The target is an archaeal methyltransferase of the MtaA/CmuA family.

Target sequence: MPSSYDRFMAVLDGRPEEADRTPCVNTTSVATLGFMDAYDAHWPAAHHDPGKMARLGSAAHRLCGLDNVSVPFCMTVEAEVFGSAIDFHEGSARWPSIREFKITEPSELSIPEDVSEAGRVPVVVEAIRLLKEEFGGVVPVNAYLAPPFTSISSYLVDSISFLKWLRRSPETVHEFCRATLDTYVEIANLYEEAGANVITLHEMGASTDIISPTHFDEFVKPYLREITRRVKTPTVLNICGSTMTILESMMDCGATAIAVDERTPIHGARRIVEGKQPGYPIIGNIPAYDVIHAGPVERIGEAVDNAVKDGVDMVAPGCDFWLETPTDNIKAFVDAVVKHAKT

Starting minibinder sequence: SKKELKELLAKLIDVEKKMRKGEKDEEELVKVLKALLKAAKEERNEGIKADDVIIKKALKAIKDALKNIDDEDIAEEVQIIAILLKMIIRQ

Structure prediction before any mutation:
């Protein structure tokens, strides 16, 4: 039987016929409260301790049979490097957030000469090394980062001010993107050196719920294209939310695959993708909240069956797991994909 | 908090009603909307599904308030806050 590694990489390389089934993956955050309990890997400690991070990042594979392991579990590693003050919410299991948005222009950014020792980058690097040591060649090791548009718009500067700049001061947006561009590449390639097999560009701030297709092409696509050209692993471009009108532009970003949520129907996405580049991998699109979190098992099975029937290349939640997602629901999600194994 | 969101929604509805009657306090509208956005973000960061009912009612009040905004810069900011609130309930 192919390993999870063989299955994932064959599909990503455009050789799905070599896989015994569609992979079941999560290319972004795999963390849940249940997994934190099972592996004594609670937040905030699992954001700072590479052993706890690695255990949490592997829990969905170990307990549920997910076809990958993945770290980290936040969008703030990059923001911390660039000078944002992170709130880790001591005493609770809350997503890390920004204490106060103080950066208002590119000159206020911290741009380290050596990112390998900046912020929590070395913690994530060490967690990846631990995952490679245990799972290398058997289970793909994924890492993700907050790419330029999302990192700047949601984690470096005030979001209202940033969205005004798209019309009022577009050069300011470009200056932020250019000033930070090399650092995202350096982080991704440190993760590759540590053993990451795939890097996800988690561009959740760039859906057409937030910006127009024209703004995507001006402010998102050029910088993602430069990142994908320079990153040494295969890449996944993940955008949660509405993406039907930007699918071709997402493909033009140069990632190896795109990952979409339920706002992008697989059947429609397949048609557009095939018209531009036959066989381009589509990952998604199972609702993380309304289906995987909510259940019941029958609804999870139906959603998975529909995505496979409609031609998805890898089944995944549309976005991060919700922290309160029951472990049994994630196992049911994986089991529903495994039922499609070739005999 | 849910209580804080309900109080801010009530304040938003009151400001919108006054604007409809010609008492156009566009600065108060923005102040209330920013407070509402902050409170909604805080609930989302707690890993709790944002209260869709309250936020959908806020979005309706925003749509109605936009009909009575004269300052184009304020209208743009109010539209941006609506976009950010929509993102919260969609995630």
């Amino acid at each position: 039987m192919p390993s999870s590694y063989d299955r994932f990489m064959a599909v990503l390389d455009g050789r799905p016929e070599e896989a015994d089934r569609t992979p079941c993956v999560n290319t972004t955050s795999v963390a849940t409260l249940g997994f934190m309990d099972a592996y004594d890997a609670h937040w905030p400690a699992a954001h700072h301790d590479p052993g706890k991070m690695a255990r949490l990042g592997s829990a969905a594979h170990r307990l549920c049979g997910l076809d990958n392991v993945s770290v980290p579990f936040c969008m703030t590693v990059e923001a911390e490097v660039f000078g944002s003050a992170i709130d880790f919410h001591e005493g609770s299991a809350r997503w890390p957030s920004i204490r106060e948005f103080k950066i208002t222009e590119p000159s206020e950014l911290s741009i380290p000469e050596d990112v390998s020792e900046a912020g929590r980058v070395p913690v994530v690097v060490e967690a990846i090394r631990l995952l490679k040591e245990e799972f290398g060649g058997v289970v793909p090791v994924n890492a993700y980062l907050a790419p330029p548009f999302t990192s700047i718009s949601s984690y470096l500067v005030d979001s209202i001010s940033f969205l005004k700049w798209l019309r009022r001061s577009p050069e300011t947006v470009h200056e932020f993107c250019r000033a930070t561009l090399d650092t995202y590449v350096e982080i991704a390639n440190l993760y590759e050196e540590a053993g990451a097999n795939v890097i996800t560009l988690h561009e959740m701030g760039a859906s057409t719920d937030i910006i127009s297709p024209t703004h995507f092409d001006e402010f998102v696509k050029p910088y993602l294209r430069e990142i994908t050209r320079r990153v040494k692993t295969p890449t996944v471009l993940n955008i949660c939310g509405s993406t039907m009108t930007i699918l071709e532009s997402m493909m033009d970003c140069g990632a190896t695959a795109i990952a979409v949520d339920e706002r992008t129907p697989i059947h429609g996405a397949r048609r557009i993708v095939e018209g531009k580049q036959p066989g381009y991998p589509i990952i998604g699109n199972i609702p993380a909240y309304d289906v995987i979190h909510a259940g019941p098992v029958e609804r999870i099975g139906e959603a998975v069956d529909n995505a496979v029937k409609d031609g998805v290349d890898m089944v995944a939640p549309g976005c991060d797991f919700w922290l309160e997602t029951p472990t049994d629901n994630i196992k049911a999600f994986v089991d529903a994909v495994v039922k499609h194994a070739k005999t | 908090s849910k209580k804080e969101l309900k109080e801010l929604l009530a304040k938003l509805i009151d400001v919108e009603k006054k604007m409809r009657k010609g008492e156009k306090d566009e600065e108060e509208l923005v102040k209330v909307l920013k407070a509402l956005l902050k409170a909604a973000k805080e609930e989302r960061n707690e890993g709790i599904k944002a209260d869709d009912v309250i936020i959908k009612k806020a979005l309706k009040a925003i749509k109605d308030a936009l009909k009575n905004i004269d300052d184009e810069d304020i209208a743009e900011e109010v539209q941006i806050i609506a976009i950010l609130l929509k993102m919260i309930i969609r995630q």

All structures and effects described here are computed rather than measured, and each outcome reflects how a predictive model rates the interface.

Trial 1 introduces I80V and L84F into the starting design, which serves as the reference. In binder helix 4, Ile80 lies against target Ile160, Leu163 and Lys164, and Leu84 against target Ser159 and Leu163. The pair is strongly disfavored by the calculation. Val80 no longer reaches Lys164, while Phe84 adds a contact with Ile160. Shortening one side chain while enlarging its neighbor probably spoils the fit to this target helix, although either mutation could be responsible.

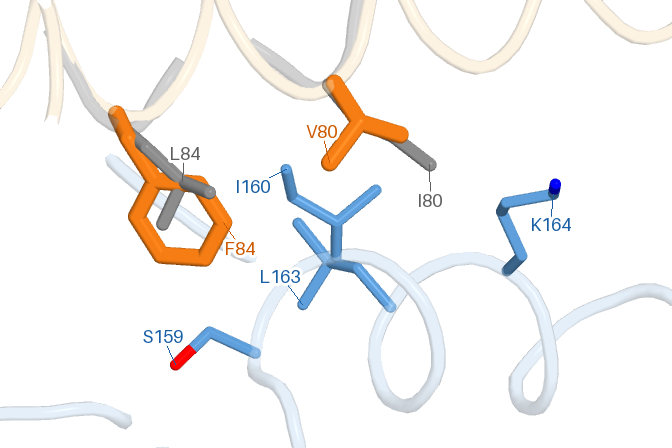
I80V and L84F, with old side chains in gray, new ones in orange, and target Ser159, Ile160, Leu163 and Lys164 in blue. In every panel, a dashed line is a polar contact in that particular model; a bond that most other predictions lack is treated as absent in the text.

Trial 2 combines E46K and E77Y. Binder Glu46 touches target Arg94, and Glu77 rests on target Ile160 while forming a salt bridge with Lys164. The variant scores below the reference. Lys46 still touches Arg94, but Tyr77 retains only Ile160, and binder Lys34 loses its contact with that residue. The missing salt bridge is a plausible cost, which a new hydrogen bond from binder Asn45 to target His89 apparently fails to offset.

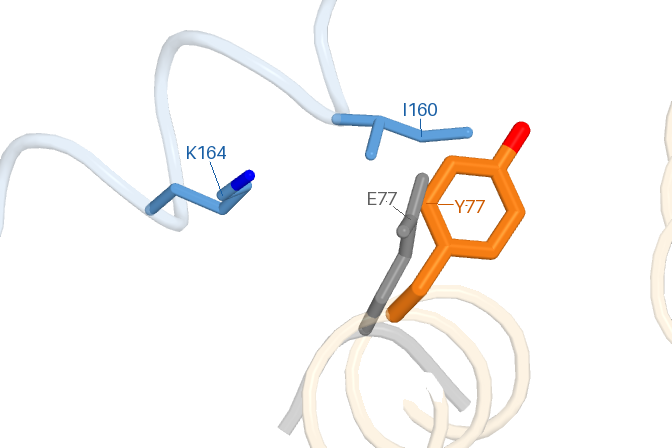
E77Y beside target Ile160 and Lys164.

In trial 3, the mutations are E76H and I83A. Binder Glu76 forms salt bridges with target Arg167 and Arg168, and Ile83 sits against target Ile210. Predicted binding is essentially unchanged, and the reference is retained. His76 leans on Arg167 without either salt bridge, and Ala83 only grazes target Asp209 and Ile210. Neither original side chain appears indispensable.

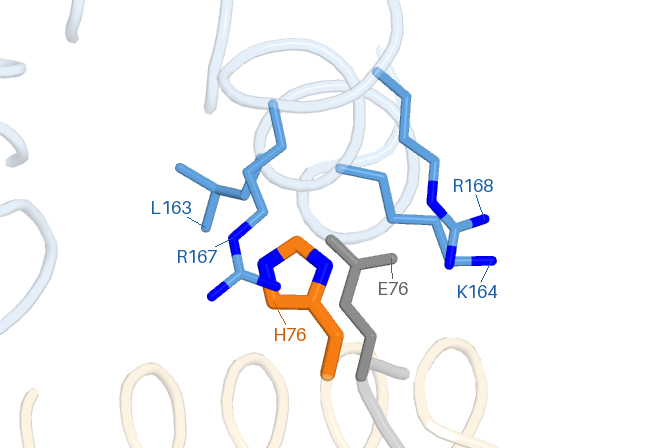
E76H with target Leu163, Lys164, Arg167 and Arg168.

Trial 4 applies E76R and I83L, again replacing the binder's partners for the two target arginines and Ile210. The result is a much poorer predicted binder. Arg76 finds no stable partner, and Leu83 makes only marginal contact with target Asp209 and Ile210. Since losing the original contacts is tolerated in trial 3, the likelier problem is a positive charge facing Arg167 and Arg168, although a cost from Leu83 cannot be excluded.

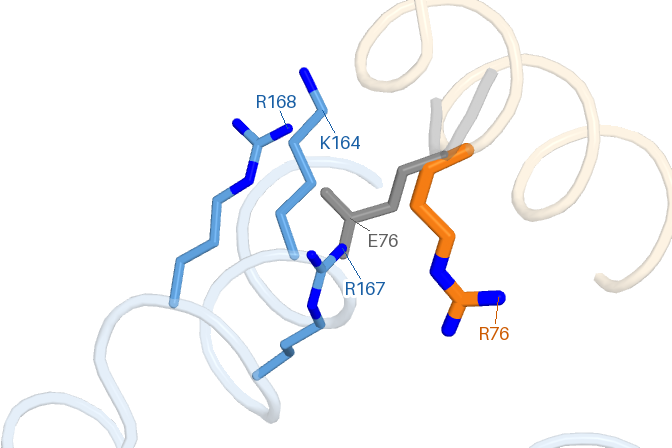
E76R with target Lys164, Arg167 and Arg168.

Trial 5 pairs E77H with I83V. Binder Glu77 contacts target Ile160 and pairs with the charge of Lys164, while Ile83 meets target Ile210. The calculation disfavors the variant. Both new side chains keep these neighbors, but the salt bridge disappears, as does the contact of binder Lys34 with Ile160. The same losses occur in trial 2, suggesting that glutamate at position 77 both complements the target lysine and helps to position Lys34.

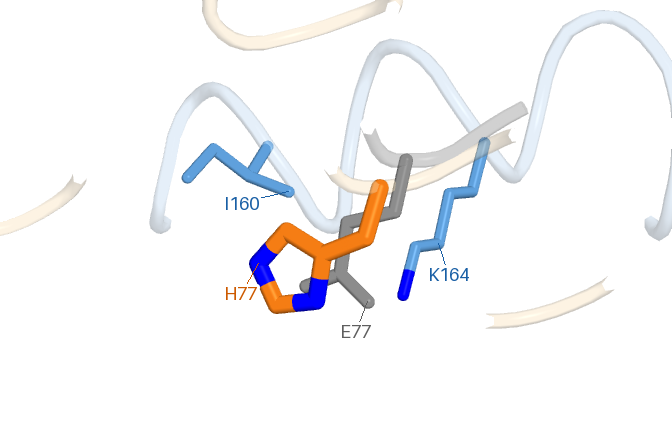
E77H next to target Ile160 and Lys164.

Trial 6 tests R44Y and L84I. Binder Arg44 lies against target Trp322, and Leu84 against target Ser159 and Leu163. This design scores below the reference. Tyr44 leaves Trp322 and merely brushes target Trp95 and Met204, whereas Ile84 keeps the partners of the leucine. Binder Arg90 also loses its salt bridge with target Asp209. These losses may explain the decline, as may the altered shape of a β-branched residue at position 84.

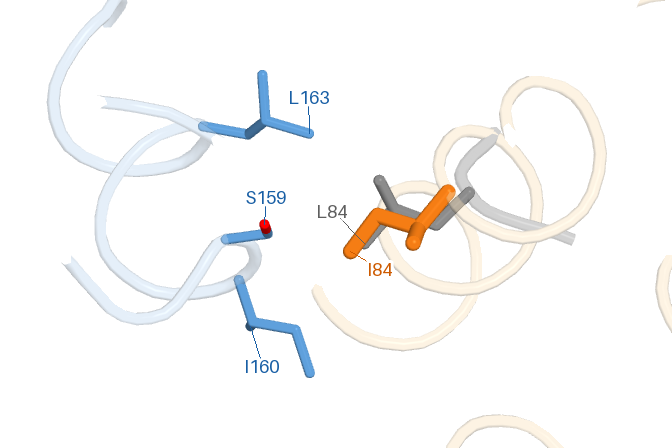
L84I with target Ser159, Ile160 and Leu163.

Trial 7 makes the mutations D73E and E76W. Binder Asp73 forms a salt bridge with target Arg168, and Glu76 with both Arg167 and Arg168. The calculation shows no clear preference, so the reference stands. Glu73 preserves its salt bridge, and Trp76 spreads across target Lys164, Arg167 and Arg168. Contact between the indole ring and these long cationic side chains may compensate for the lost charge pairing.

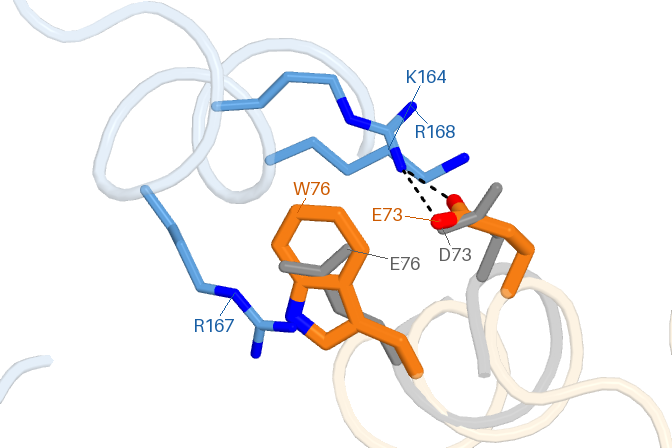
E76W and D73E with target Lys164, Arg167 and Arg168.

Trial 8 introduces N45M and G47H. Binder Asn45 shares a backbone hydrogen bond with target Trp95, and Gly47, in the following loop, lightly touches target Trp322 and Glu324. The variant is a poorer predicted binder. Met45 keeps the hydrogen bond and reaches target Ser97, while His47 settles against target Leu323 and Glu324. These added contacts do not explain the outcome; one possibility is that the loop needs the conformational freedom of glycine.

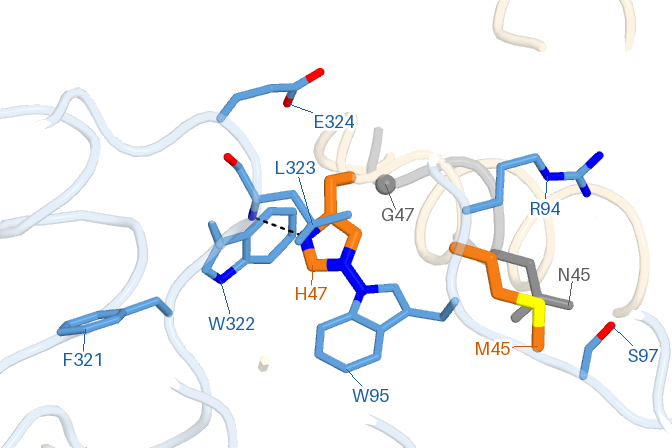
G47H and N45M with target Arg94, Trp95, Ser97, Phe321, Trp322, Leu323 and Glu324.

In trial 9, K34L accompanies M87L. Binder Lys34 contacts target Ile160, and Met87 contacts target Ile210. The pair is disfavored by the calculation. Leu34 scarcely reaches Ile160, although Leu87 remains on Ile210. Both mutations replace a long, flexible side chain with a shorter, branched one, so reach or shape may matter at either site.

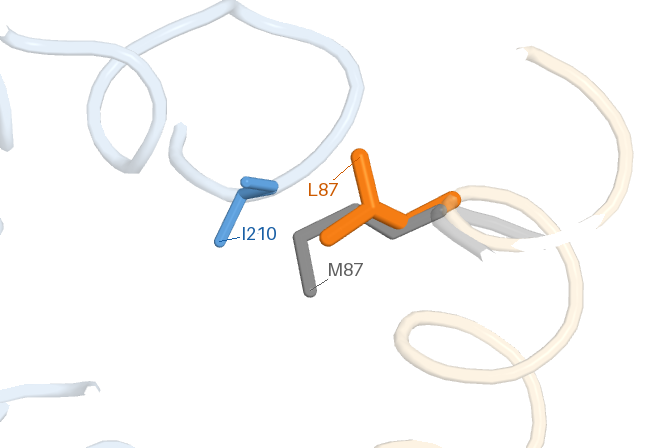
M87L beside target Ile210.

Trial 10 combines E46R and D52K. Binder Glu46 touches target Arg94, whereas Asp52, in helix 3, has no consistent contact with the target. The variant scores above the reference and replaces it, carrying both mutations forward. Arg46 stays against Arg94, and Lys52 forms a new salt bridge with target Asp290. Reversing the charge near that aspartate is the most evident source of the gain, although neither mutation is tested alone.

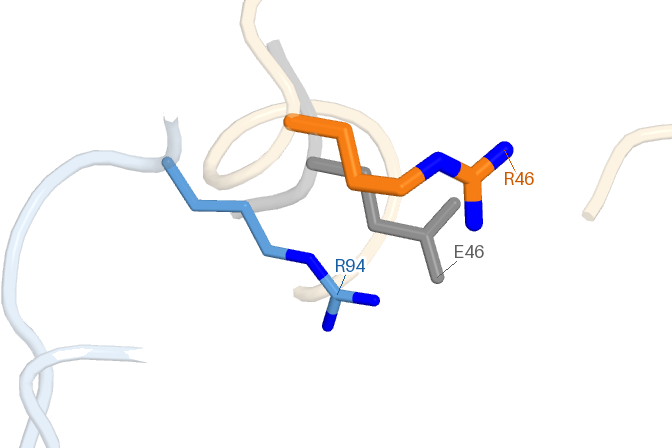
E46R beside target Arg94.

Trial 11 applies R46M and Q91N to the new reference. Binder Arg46 contacts target Arg94, while the terminal Gln91 rests on target Cys240 and hydrogen-bonds to the backbones of Met204 and Cys240. The variant scores about level with the reference and is not adopted. Met46 keeps the Arg94 contact. Asn91 shifts to target Glu262, Tyr289, Asp290 and Trp322, hydrogen-bonding to all but the tyrosine, and binder Arg90 loses its hydrogen bond to target Ser242. The terminus seems to exchange one polar network for a comparable one.

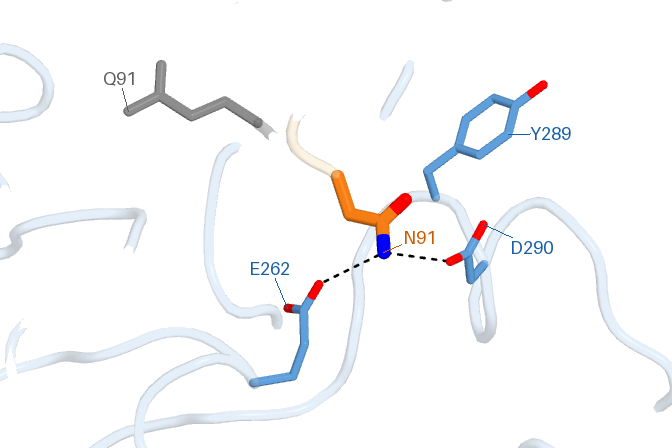
Q91N with target Glu262, Tyr289 and Asp290, with the old binder superimposed on the new pose.

Trial 12 tests K49Q and I83K. Binder Lys49, a loop residue, lies against target Tyr289 and Trp322, and Ile83 against target Ile210. The pair is neither favored nor disfavored, leaving the reference in place. Gln49 retains both aromatic partners, while Lys83 only skims target Asp209 and Ile210. Position 49 therefore seems not to require a positive charge.

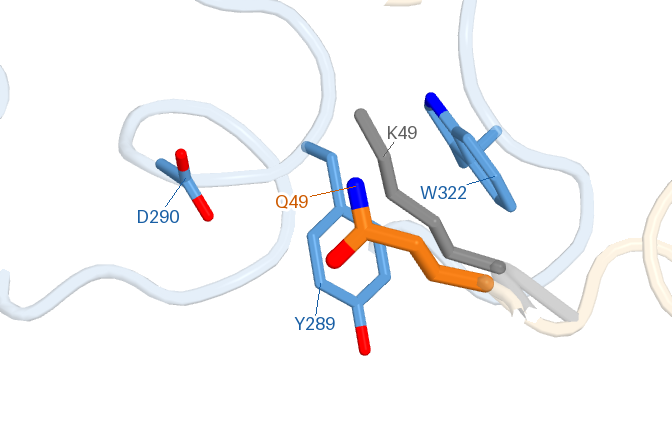
K49Q with target Tyr289, Asp290 and Trp322.

Trial 13 pairs K34M with K49Y, replacing the binder lysines that contact target Ile160 and the Tyr289–Trp322 pair, respectively. A poorer predicted binder results. Met34 and Tyr49 keep the same partners, so the contacts offer no explanation. Together with trial 9, this may indicate a preference for lysine at position 34, but the bulky ring at position 49 could equally be responsible.

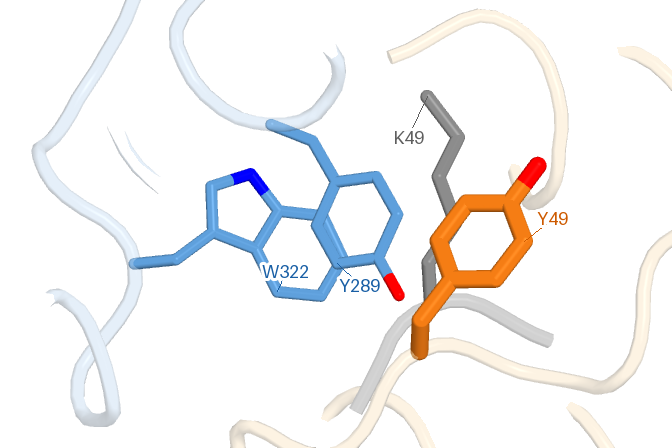
K49Y with target Tyr289 and Trp322.

In trial 14, the mutations are E43A and I83K. Binder Glu43 has no persistent target partner, and Ile83 touches target Ile210. Predicted binding stays about the same, and the reference is kept. Ala43 likewise makes no lasting contact, and Lys83 again sits at the fringe of target Asp209 and Ile210 without forming a salt bridge. As in trials 3 and 12, close packing at position 83 appears dispensable.

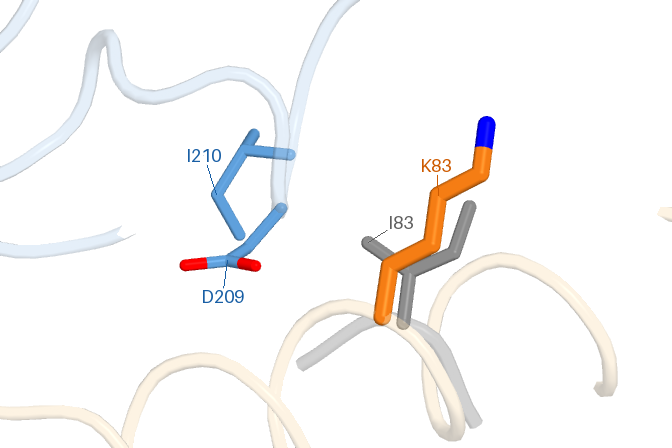
I83K near target Asp209 and Ile210.

Trial 15 introduces N45E and A50P. Binder Asn45 hydrogen-bonds through its backbone to target Trp95, and the loop residue Ala50 has no regular target contact. The calculation favors this variant, which becomes the reference. Glu45 keeps the backbone bond and adds target Ser97, while Pro50 gains no partner. Elsewhere, binder Asp73 acquires a salt bridge with target Lys164, and binder Leu84 loses target Ser159. Because Met45 also reaches Ser97 in the disfavored trial 8, that contact is an uncertain explanation. The added negative charge or a loop stiffened by proline may contribute, but their effects cannot be separated.

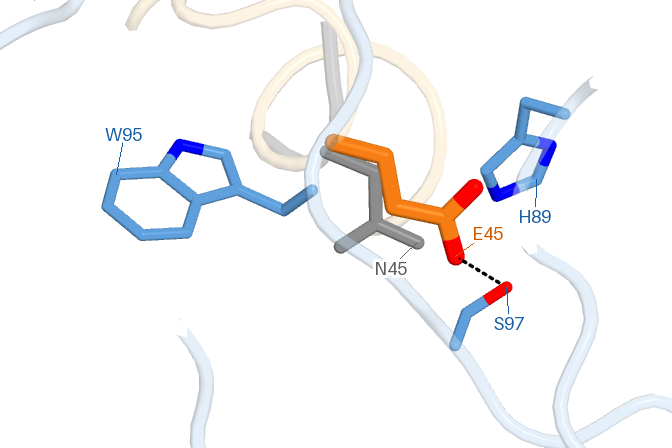
N45E with target His89, Trp95 and Ser97.

The best design overall is that of trial 15. It carries N45E, E46R, A50P and D52K, has a confidently modelled interface, and is a far better predicted binder than the starting design.

Final sequence: SKKELKELLAKLIDVEKKMRKGEKDEEELVKVLKALLKAAKEERERGIKPDKVIIKKALKAIKDALKNIDDEDIAEEVQIIAILLKMIIRQ

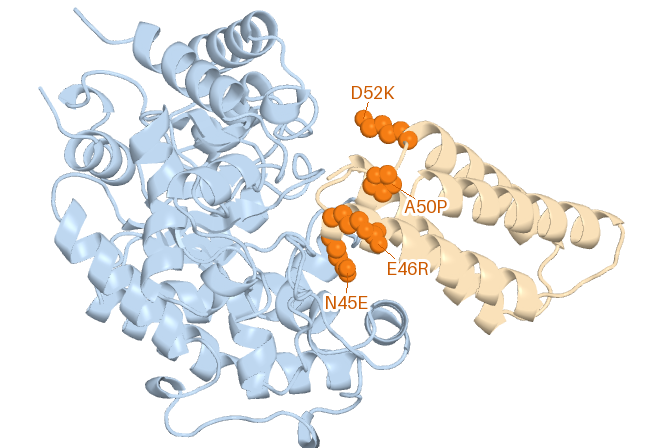
The final complex, with the target in pale blue, the binder in pale orange, and side chains that differ from the start as orange spheres.

For this target, the predictions favor a binder helix that presents aliphatic side chains flanked by acidic ones. Binder Ile80, Ile81 and Leu84 cover target Ile160 and Leu163, supported by Lys34 from helix 2, while binder Met87 meets target Ile210. Binder Asp73, Glu76 and Glu77 complement the basic patch of target Lys164, Arg167 and Arg168. Glutamate appears preferred at position 77, whereas position 76 also accepts histidine or tryptophan, and position 83 accepts alanine or lysine.

Around this core, the favored design places binder Lys52 against target Asp290, binder Arg90 against target Asp209, and the long side chains of binder Arg44 and Lys49 against target Trp322. It also combines binder Glu45, whose backbone bonds to target Trp95, with a proline at position 50. The predictions argue against arginine at position 76, loss of the acid at 77, reshaping of the aliphatic residues at 80 and 84, and replacement of binder Lys34, Arg44, Gly47 or Met87. Each of these preferences is inferred from paired mutations, so the contribution of any single residue remains provisional.